Biochemist: The starting design is a 75-residue minibinder against a DUF3010 family protein from Pseudomonas.

Target: MITCGIELKGSEALLALASLDAGQPVHVATAIKKIGIEDDEDAGQVREFAAKVQAFVSEHGVTHVAIKKRSKKGDFAGGPVTFKLEGLLQLLQGCEVQLVSPQTITAQGKKHDFTPPAGLNKYQHEAWKSACAGMVVRR

Starting design: HPNYPGVTEAQYRELEREAPIYVEAFQRDLRERGITDPVGIEGQLSNVAQWLEDRLPPAQAEAAADLVRERYAQQ

Folding the sequences together gives this model.
């Protein structure tokens, strides 16, 4: 069982894979660490993003996707492109997609050790924590 | 700045001047959502941090988020 954690930032999906080993999250290293769009108003690029992410999850045997939820309204809402990407990710096939709130990530991080492993890029840390939170809430 | 190598002293002082504005907006956001518990507050601070990362260079965003957290905690 492999969970892909995703943080949506700007026009990119930042990625980190986790599996369980004796009940503990273990990082699964990948060559691709982020997938994005340059021009989200170009339908071809939108289709290319969707295809790249589908290929990524299929190639790595991803069974679950945990997306860190962005706020849709208020002074600190996420940018509009992030929600276009979120919708595209919710269409992924062959895996179960869930949104994980920042509050859930925080709460579960107090109960479980979500420390990012050494060697994981700093920009992947929130994706990693989202994967960990997704795994622990399913149990 | 000694704690934020990618941030000049002038940049840090500008962030310090702006921090109260972000804290007030954050507190308004908490009130509108009815969030009063520590876990909920941390979750909303995560949203603030992500928002700052969308608008500022990485080192400045980190400094700004820390300033908001620190200033909020002092109230």
């Amino acid at each position: 069982m492999i969970t892909c954690g995703i943080e949506l930032k700007g026009s990119e999906a930042l990625l980190a894979l986790a599996s369980l080993d004796a009940g503990q999250p273990v990082h699964v290293a990948t060559a691709i660490k982020k997938i994005g769009i340059e021009d989200d108003e170009d339908a071809g690029q939108v289709r290319e993003f969707a295809a790249k992410v589908q290929a990524f999850v299929s190639e790595h045997g991803v069974t679950h996707v945990a997306i860190k939820k962005r706020s849709k309204k208020g002074d600190f809402a996420g940018g509009p492109v992030t929600f276009k990407l979120e919708g595209l990710l919710q269409l992924l096939q062959g895996c179960e997609v869930q949104l994980v709130s920042p509050q859930t990530i925080t709460a579960q991080g107090k109960k479980h050790d979500f420390t990012p492993p050494a060697g994981l890029n700093k920009y992947q840390h929130e994706a990693w924590k989202s994967a960990c939170a997704g795994m622990v809430v399913r149990r | 700045h000694p704690n934020y190598p990618g941030v000049t002293e002038a940049q840090y002082r500008e962030l310090e001047r702006e921090a109260p504005i972000y804290v007030e907006a954050f507190q308004r956001d908490l009130r509108e959502r009815g969030i009063t518990d520590p876990v909920g507050i941390e979750g909303q601070l995560s949203n603030v941090a992500q928002w700052l990362e969308d608008r500022l260079p990485p080192a400045q965003a980190e400094a700004a988020a820390d300033l908001v957290r620190e200033r909020y905690a002092q109230q």

How does it sit?

Structural biologist: Its first helix lies along the target loop carrying Lys73, Asp75 and Phe76. Its second also meets target Phe76, and reaches the target's strand residues Glu7, Lys9 and Lys68 and the helix bearing Gln103 and Thr106. These structures and all effects on binding are computed estimates, untested by experiment.

Biochemist: Call the best design so far the template. The first trial changes glutamine 74 to arginine, at a helix 3 site with no lasting target contact. With only that difference, would binding remain the same?

Structural biologist: Yes, predicted binding is about the same. Arginine doesn't engage the target either, and the template stands.

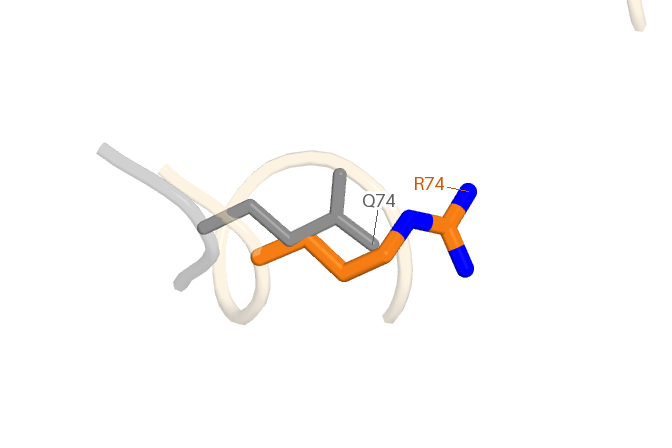
Glutamine 74 to arginine, old side chain gray and new orange, with no target residue (otherwise blue) near enough to draw. Throughout, dashed lines are the polar contacts of just the one model drawn; the description keeps to bonds found in a majority of the models.

Biochemist: In helix 1, binder Phe26 rests against target Phe76. What happens on changing phenylalanine 26 to leucine?

Structural biologist: Predicted binding stays roughly put. Leucine only grazes target Phe76, suggesting that this contact is dispensable, but the template keeps phenylalanine.

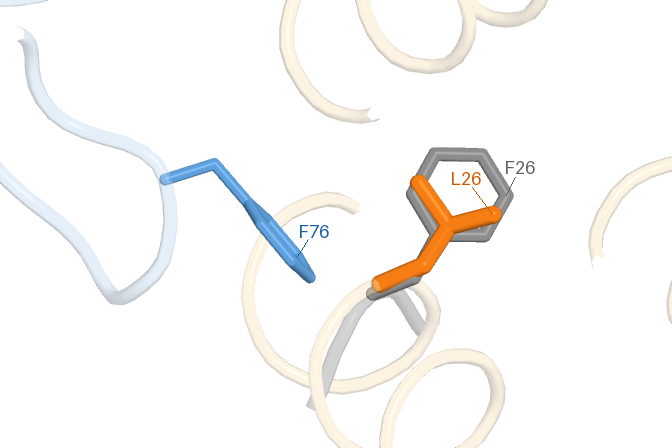
Phenylalanine 26 to leucine, beside target Phe76.

Biochemist: Binder Val39, in helix 2, touches target Gln103, Thr106 and Ala107. How does valine 39 to glutamate alter the interaction?

Structural biologist: It leaves the modeled interaction essentially unaltered, so valine stays. Of those target contacts, glutamate retains only Ala107.

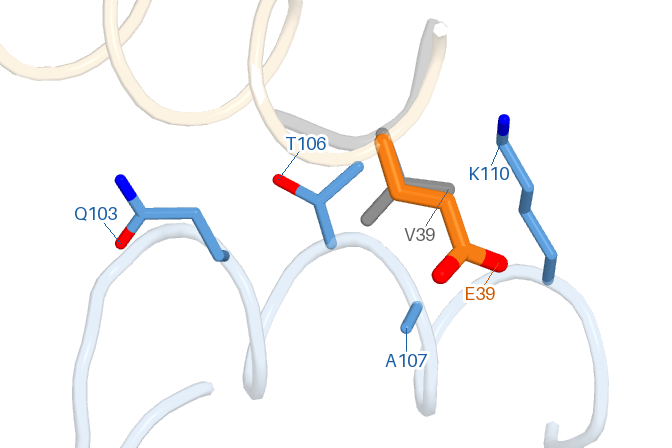
Valine 39 to glutamate, with target Gln103, Thr106, Ala107 and Lys110.

Biochemist: Against that same patch, does valine 39 to tyrosine improve recognition?

Structural biologist: No, predicted recognition is largely unaffected, and valine again stays. Tyrosine lies against target Ala107 and Lys110. The site seems to tolerate quite different sizes and charges.

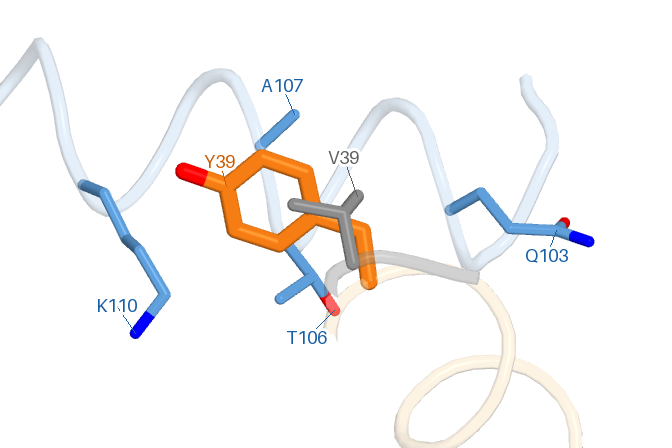
Valine 39 to tyrosine, with target Gln103, Thr106, Ala107 and Lys110.

Biochemist: Binder Trp51, in helix 2, contacts target Phe76 and hydrogen-bonds to the backbone of target Asp75. Would binding remain the same with tryptophan 51 to arginine?

Structural biologist: No, it is predicted to fall sharply, so tryptophan stays. The variant has no reliable placement on the target. A flexible, charged chain may be a poor substitute for an aromatic face beside target Phe76.

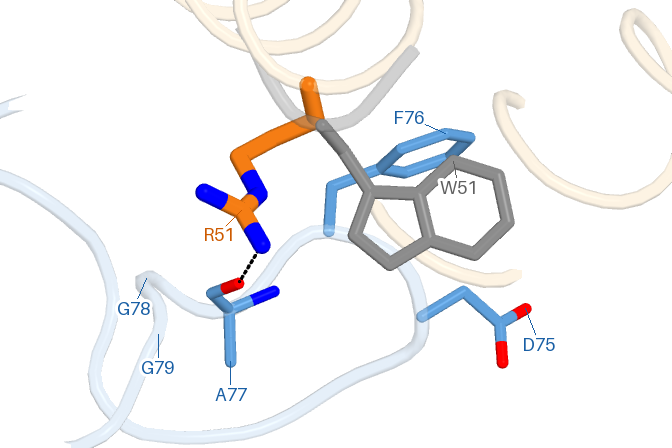
Tryptophan 51 to arginine, with target residues Asp75 through Gly79.

Biochemist: Binder Arg33, in helix 1, hydrogen-bonds to target Ser71 and the backbone of target Lys73. What happens with arginine 33 to phenylalanine?

Structural biologist: Predicted binding goes up greatly, and this becomes the template. The ring gives up those bonds and settles against target Lys73 and Gly74, while binder Asp29 shifts from target Phe76 to Gly74 and the Asp75 backbone. Glycine leaves the loop's backbone exposed, which probably suits a flat ring.

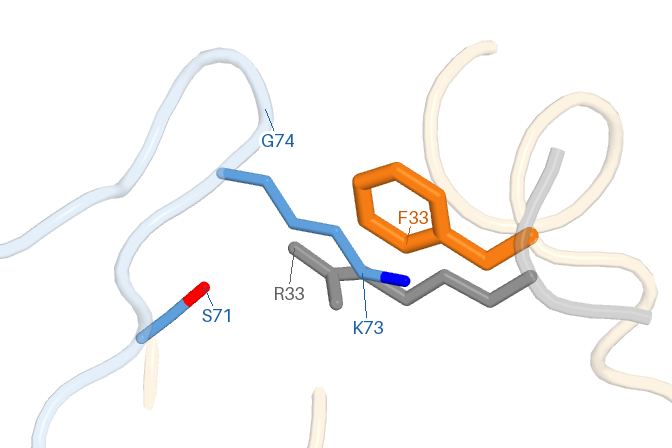
Arginine 33 to phenylalanine, with target Ser71, Lys73 and Gly74.

Biochemist: Binder Glu53, in helix 2, sits near another negative charge, target Glu7. How does glutamate 53 to arginine alter the interaction?

Structural biologist: The computed interaction hardly moves, and glutamate stays. Arginine forms a salt bridge with target Glu7, while the hydrogen bond to target Lys68 passes from binder Ser46 to binder Gln50. The contacts don't explain why better charge pairing brings no gain.

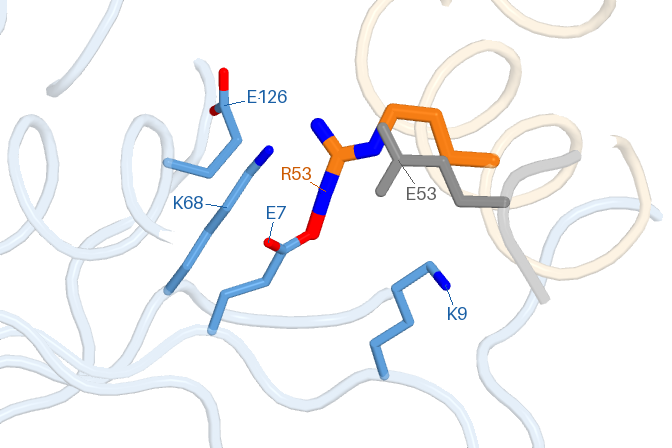
Glutamate 53 to arginine, with target Glu7, Lys9, Lys68 and Glu126.

Biochemist: Binder Phe33 now covers target Lys73 and Gly74. Does phenylalanine 33 to asparagine improve recognition?

Structural biologist: No, predicted recognition worsens greatly, so phenylalanine stays. Asparagine makes no persistent target contact, probably being too small and polar to replace the ring.

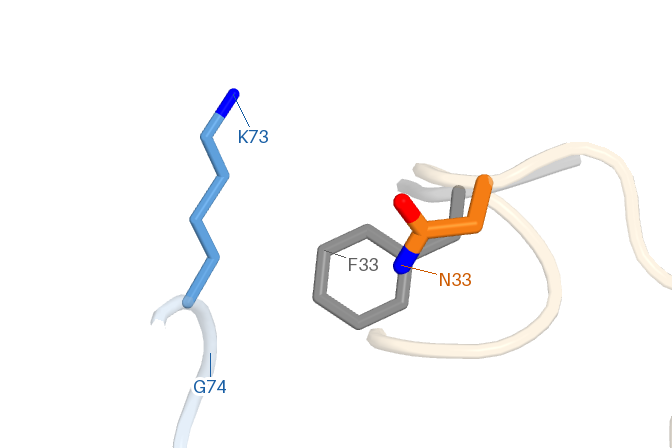
Phenylalanine 33 to asparagine, with target Lys73 and Gly74.

Biochemist: Binder Pro58, in helix 3, has no stable contact with the target. If proline 58 to aspartate were the only difference, would binding remain the same?

Structural biologist: No, it is predicted to increase, and the change joins the template. Aspartate forms a salt bridge with target Lys9, the likely source of the gain, though removing proline may also affect the backbone.

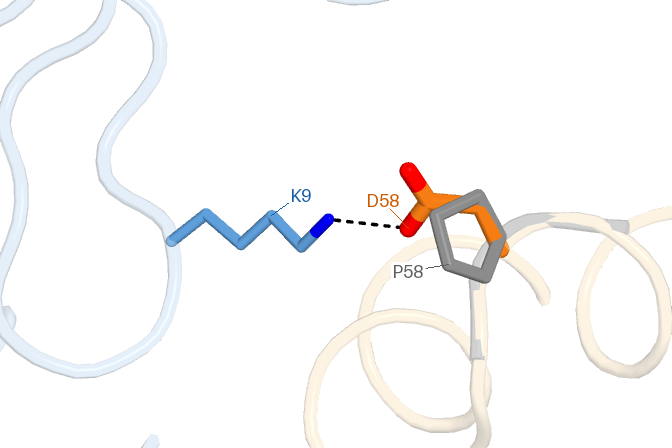
Proline 58 to aspartate, beside target Lys9.

Biochemist: Back at the ring lying on target Lys73 and Gly74, what happens with phenylalanine 33 to tryptophan?

Structural biologist: Predicted binding goes down, and the template keeps phenylalanine. Tryptophan touches the same residues, so contacts alone don't explain the loss. Its larger ring system may fit the loop less neatly.

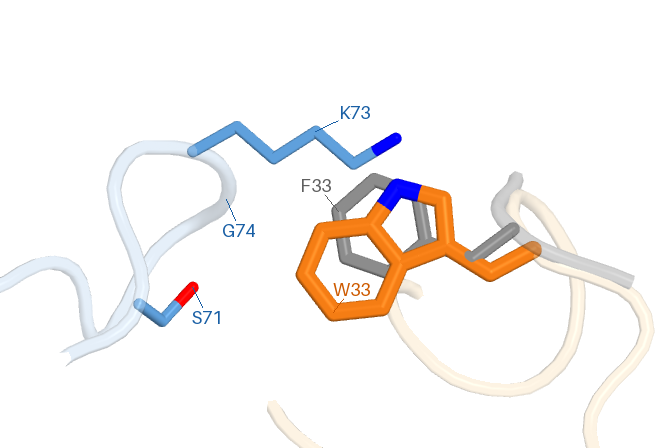
Phenylalanine 33 to tryptophan, with target Ser71, Lys73 and Gly74.

Biochemist: Binder Val48, in helix 2, sits against target Phe76. How does valine 48 to isoleucine alter the interaction?

Structural biologist: The modeled interaction is greatly diminished, so valine stays. Isoleucine still meets target Phe76, but binder Phe26 no longer does. Since leucine at binder position 26 loosens that contact harmlessly, crowding by the extra carbon seems a likelier cause than the lost contact itself.

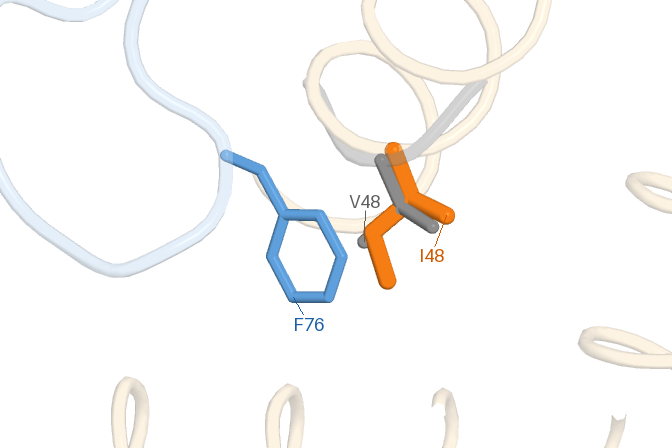
Valine 48 to isoleucine, beside target Phe76.

Biochemist: Binder Glu42, also in helix 2, leans on target Thr106. Does glutamate 42 to arginine improve recognition?

Structural biologist: No, predicted recognition is far worse, and glutamate stays. No dependable bound arrangement emerges, so the cause is uncertain. Either the added length or the reversed charge could be unwelcome beside the target helix.

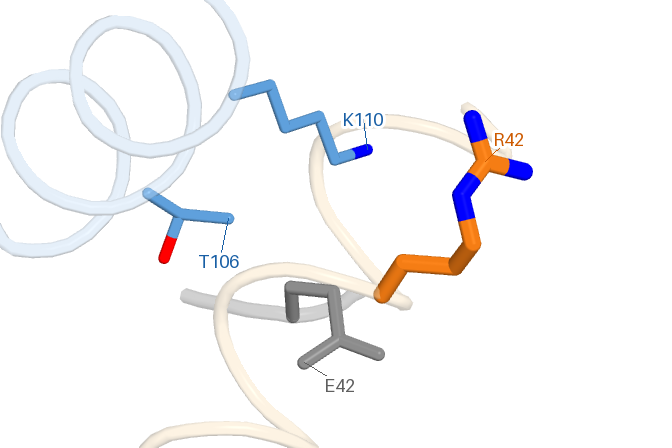
Glutamate 42 to arginine, laid onto the earlier design's pose, with target Thr106 and Lys110.

Biochemist: Binder Gln50, in helix 2, hydrogen-bonds to target Glu7 and touches target Lys68 and Arg70. Would binding remain the same with glutamine 50 to serine?

Structural biologist: No, it is expected to increase, and serine enters the template. Only the contact with target Arg70 survives, so the gain isn't evident from the contacts. Perhaps a small side chain lets the helix seat more comfortably.

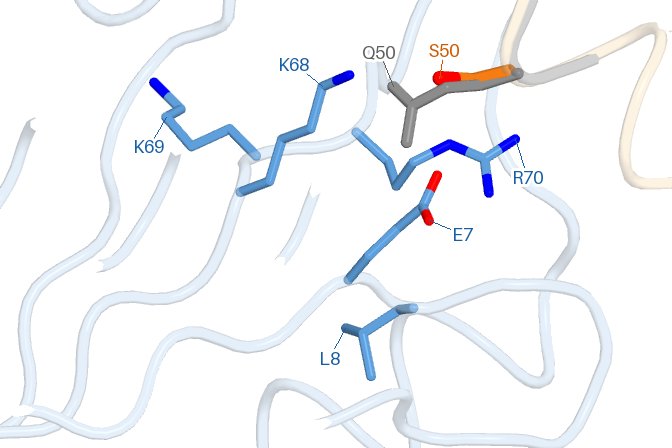
Glutamine 50 to serine, with target Glu7, Leu8, Lys68, Lys69 and Arg70.

Biochemist: Binder Trp51 still meets the target's Phe76 and Asp75 backbone. What happens with tryptophan 51 to valine?

Structural biologist: Predicted binding drops steeply, so tryptophan stays. Valine touches target Phe76 but loses the hydrogen bond. Helix 1 gains contacts with the loop, while binder Asn47 and Ser50 lose target Ser71 and Arg70, respectively. A small hydrophobic group apparently cannot replace a broad ring.

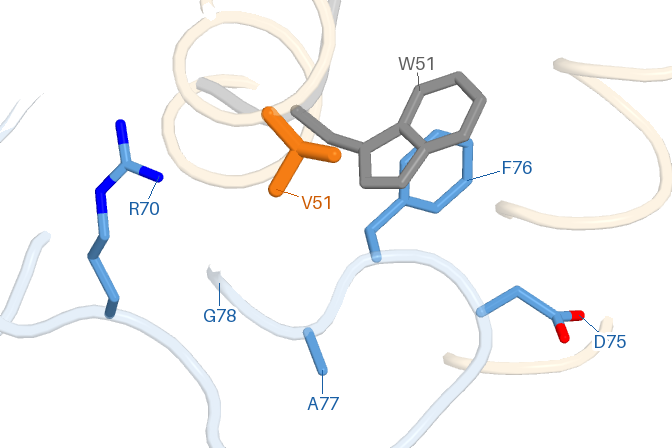
Tryptophan 51 to valine, with target Arg70 and Asp75 through Gly78.

Biochemist: In the template, helix 2 places Asn47 against target Ser71. How does asparagine 47 to threonine alter the interaction?

Structural biologist: The computed interaction is much weaker, and asparagine stays. Threonine merely brushes target Ser71, Phe76 and Pro102. Despite gains elsewhere, binder Phe33 loses target Gly74, binder Ser50 loses target Arg70, and binder Trp51 loses its hydrogen bond. Branching close to the backbone may disturb how the helix meets the loop.

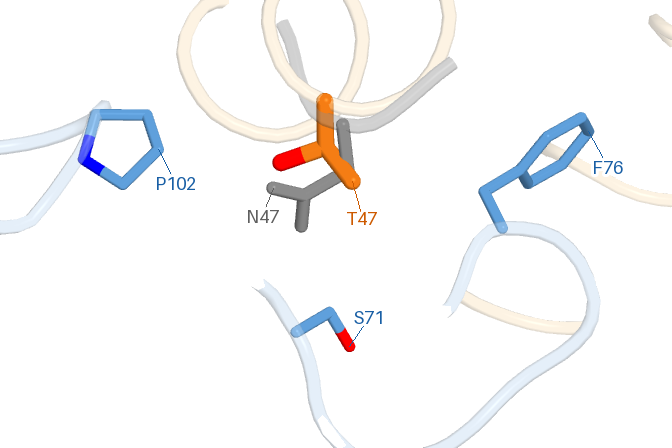
Asparagine 47 to threonine, with target Ser71, Phe76 and Pro102.

Biochemist: Binder Arg28, in helix 1, forms a salt bridge with target Asp75. Does arginine 28 to lysine improve recognition?

Structural biologist: No, predicted recognition is about the same, and the template keeps arginine. Lysine makes the same bridge, suggesting that either positive group serves.

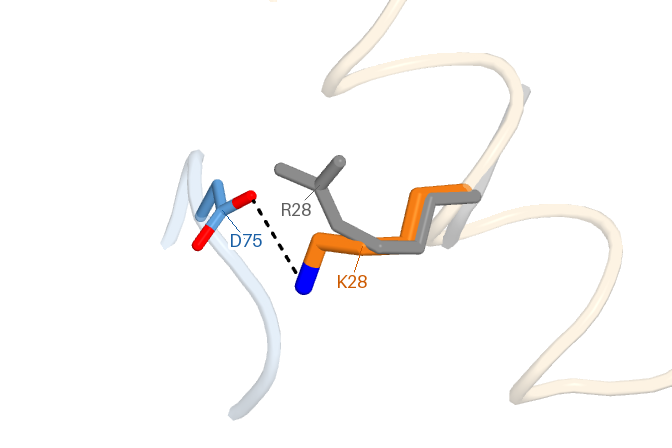
Arginine 28 to lysine, beside target Asp75.

Biochemist: Consider again binder Trp51, against the target's Phe76 and Asp75 backbone. Would binding remain the same with tryptophan 51 to tyrosine?

Structural biologist: Yes, predicted binding is roughly level, so tryptophan stays. Tyrosine loses the hydrogen bond but holds target Phe76, which binder Tyr22 now also touches. Set beside the arginine and valine trials, this suggests that the aromatic surface matters more than the bond.

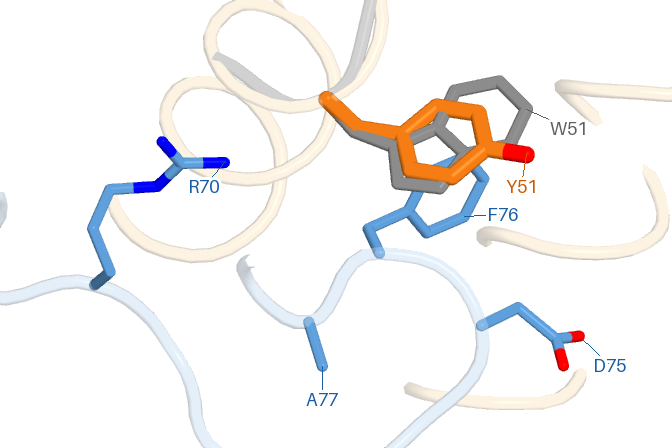
Tryptophan 51 to tyrosine, with target Arg70, Asp75, Phe76 and Ala77.

Biochemist: Binder Ser46, in helix 2, hydrogen-bonds to target Lys68. What happens with serine 46 to phenylalanine?

Structural biologist: Predicted binding falls a long way, and serine stays. The ring trades that bond for contact with target Pro102 and Thr106. Binder Val39, Glu42 and Ser50 lose target Gln103, Thr106 and Arg70, respectively, as though the bulk levers helix 2 away.

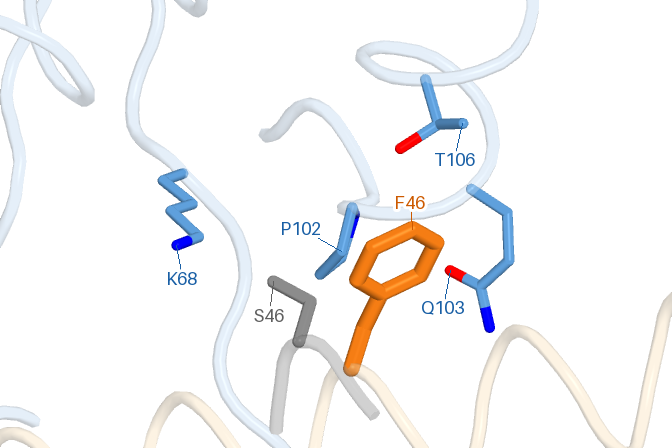
Serine 46 to phenylalanine, with target Lys68, Pro102, Gln103 and Thr106.

Biochemist: Which design ranks best overall?

Structural biologist: The one combining arginine 33 to phenylalanine, proline 58 to aspartate and glutamine 50 to serine. It is predicted to bind far better than the start, with a confidently modeled interface.

Final design: HPNYPGVTEAQYRELEREAPIYVEAFQRDLREFGITDPVGIEGQLSNVASWLEDRLPDAQAEAAADLVRERYAQQ

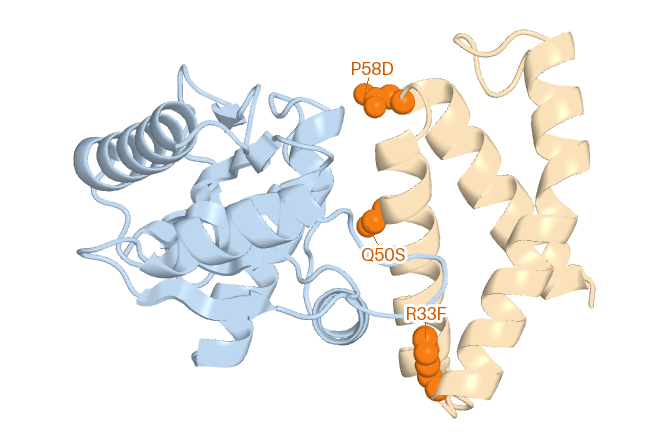
The final complex, target pale blue and binder pale orange, with side chains that differ from the start as orange spheres.

Biochemist: So what does this target want from a binder?

Structural biologist: The predictions favor closely fitted nonpolar surfaces on its loop: phenylalanine at binder position 33 over target Lys73 and Gly74, with valine at binder position 48 and tryptophan or tyrosine at 51 against target Phe76. Along binder helix 2 they favor Glu42, Asn47 and small serines at 46 and 50. They also favor binder Asp58 opposite target Lys9, and accept arginine or lysine at binder position 28 opposite target Asp75. Binder positions 26, 39, 53 and 74 tolerate the changes tried.

In the binder, the predictions argue against losing the ring at 51, placing polar residues or a larger ring at 33, adding bulk at 46 or 48, and using threonine at 47 or arginine at 42. Fit appears to matter more here than simply adding polar bonds.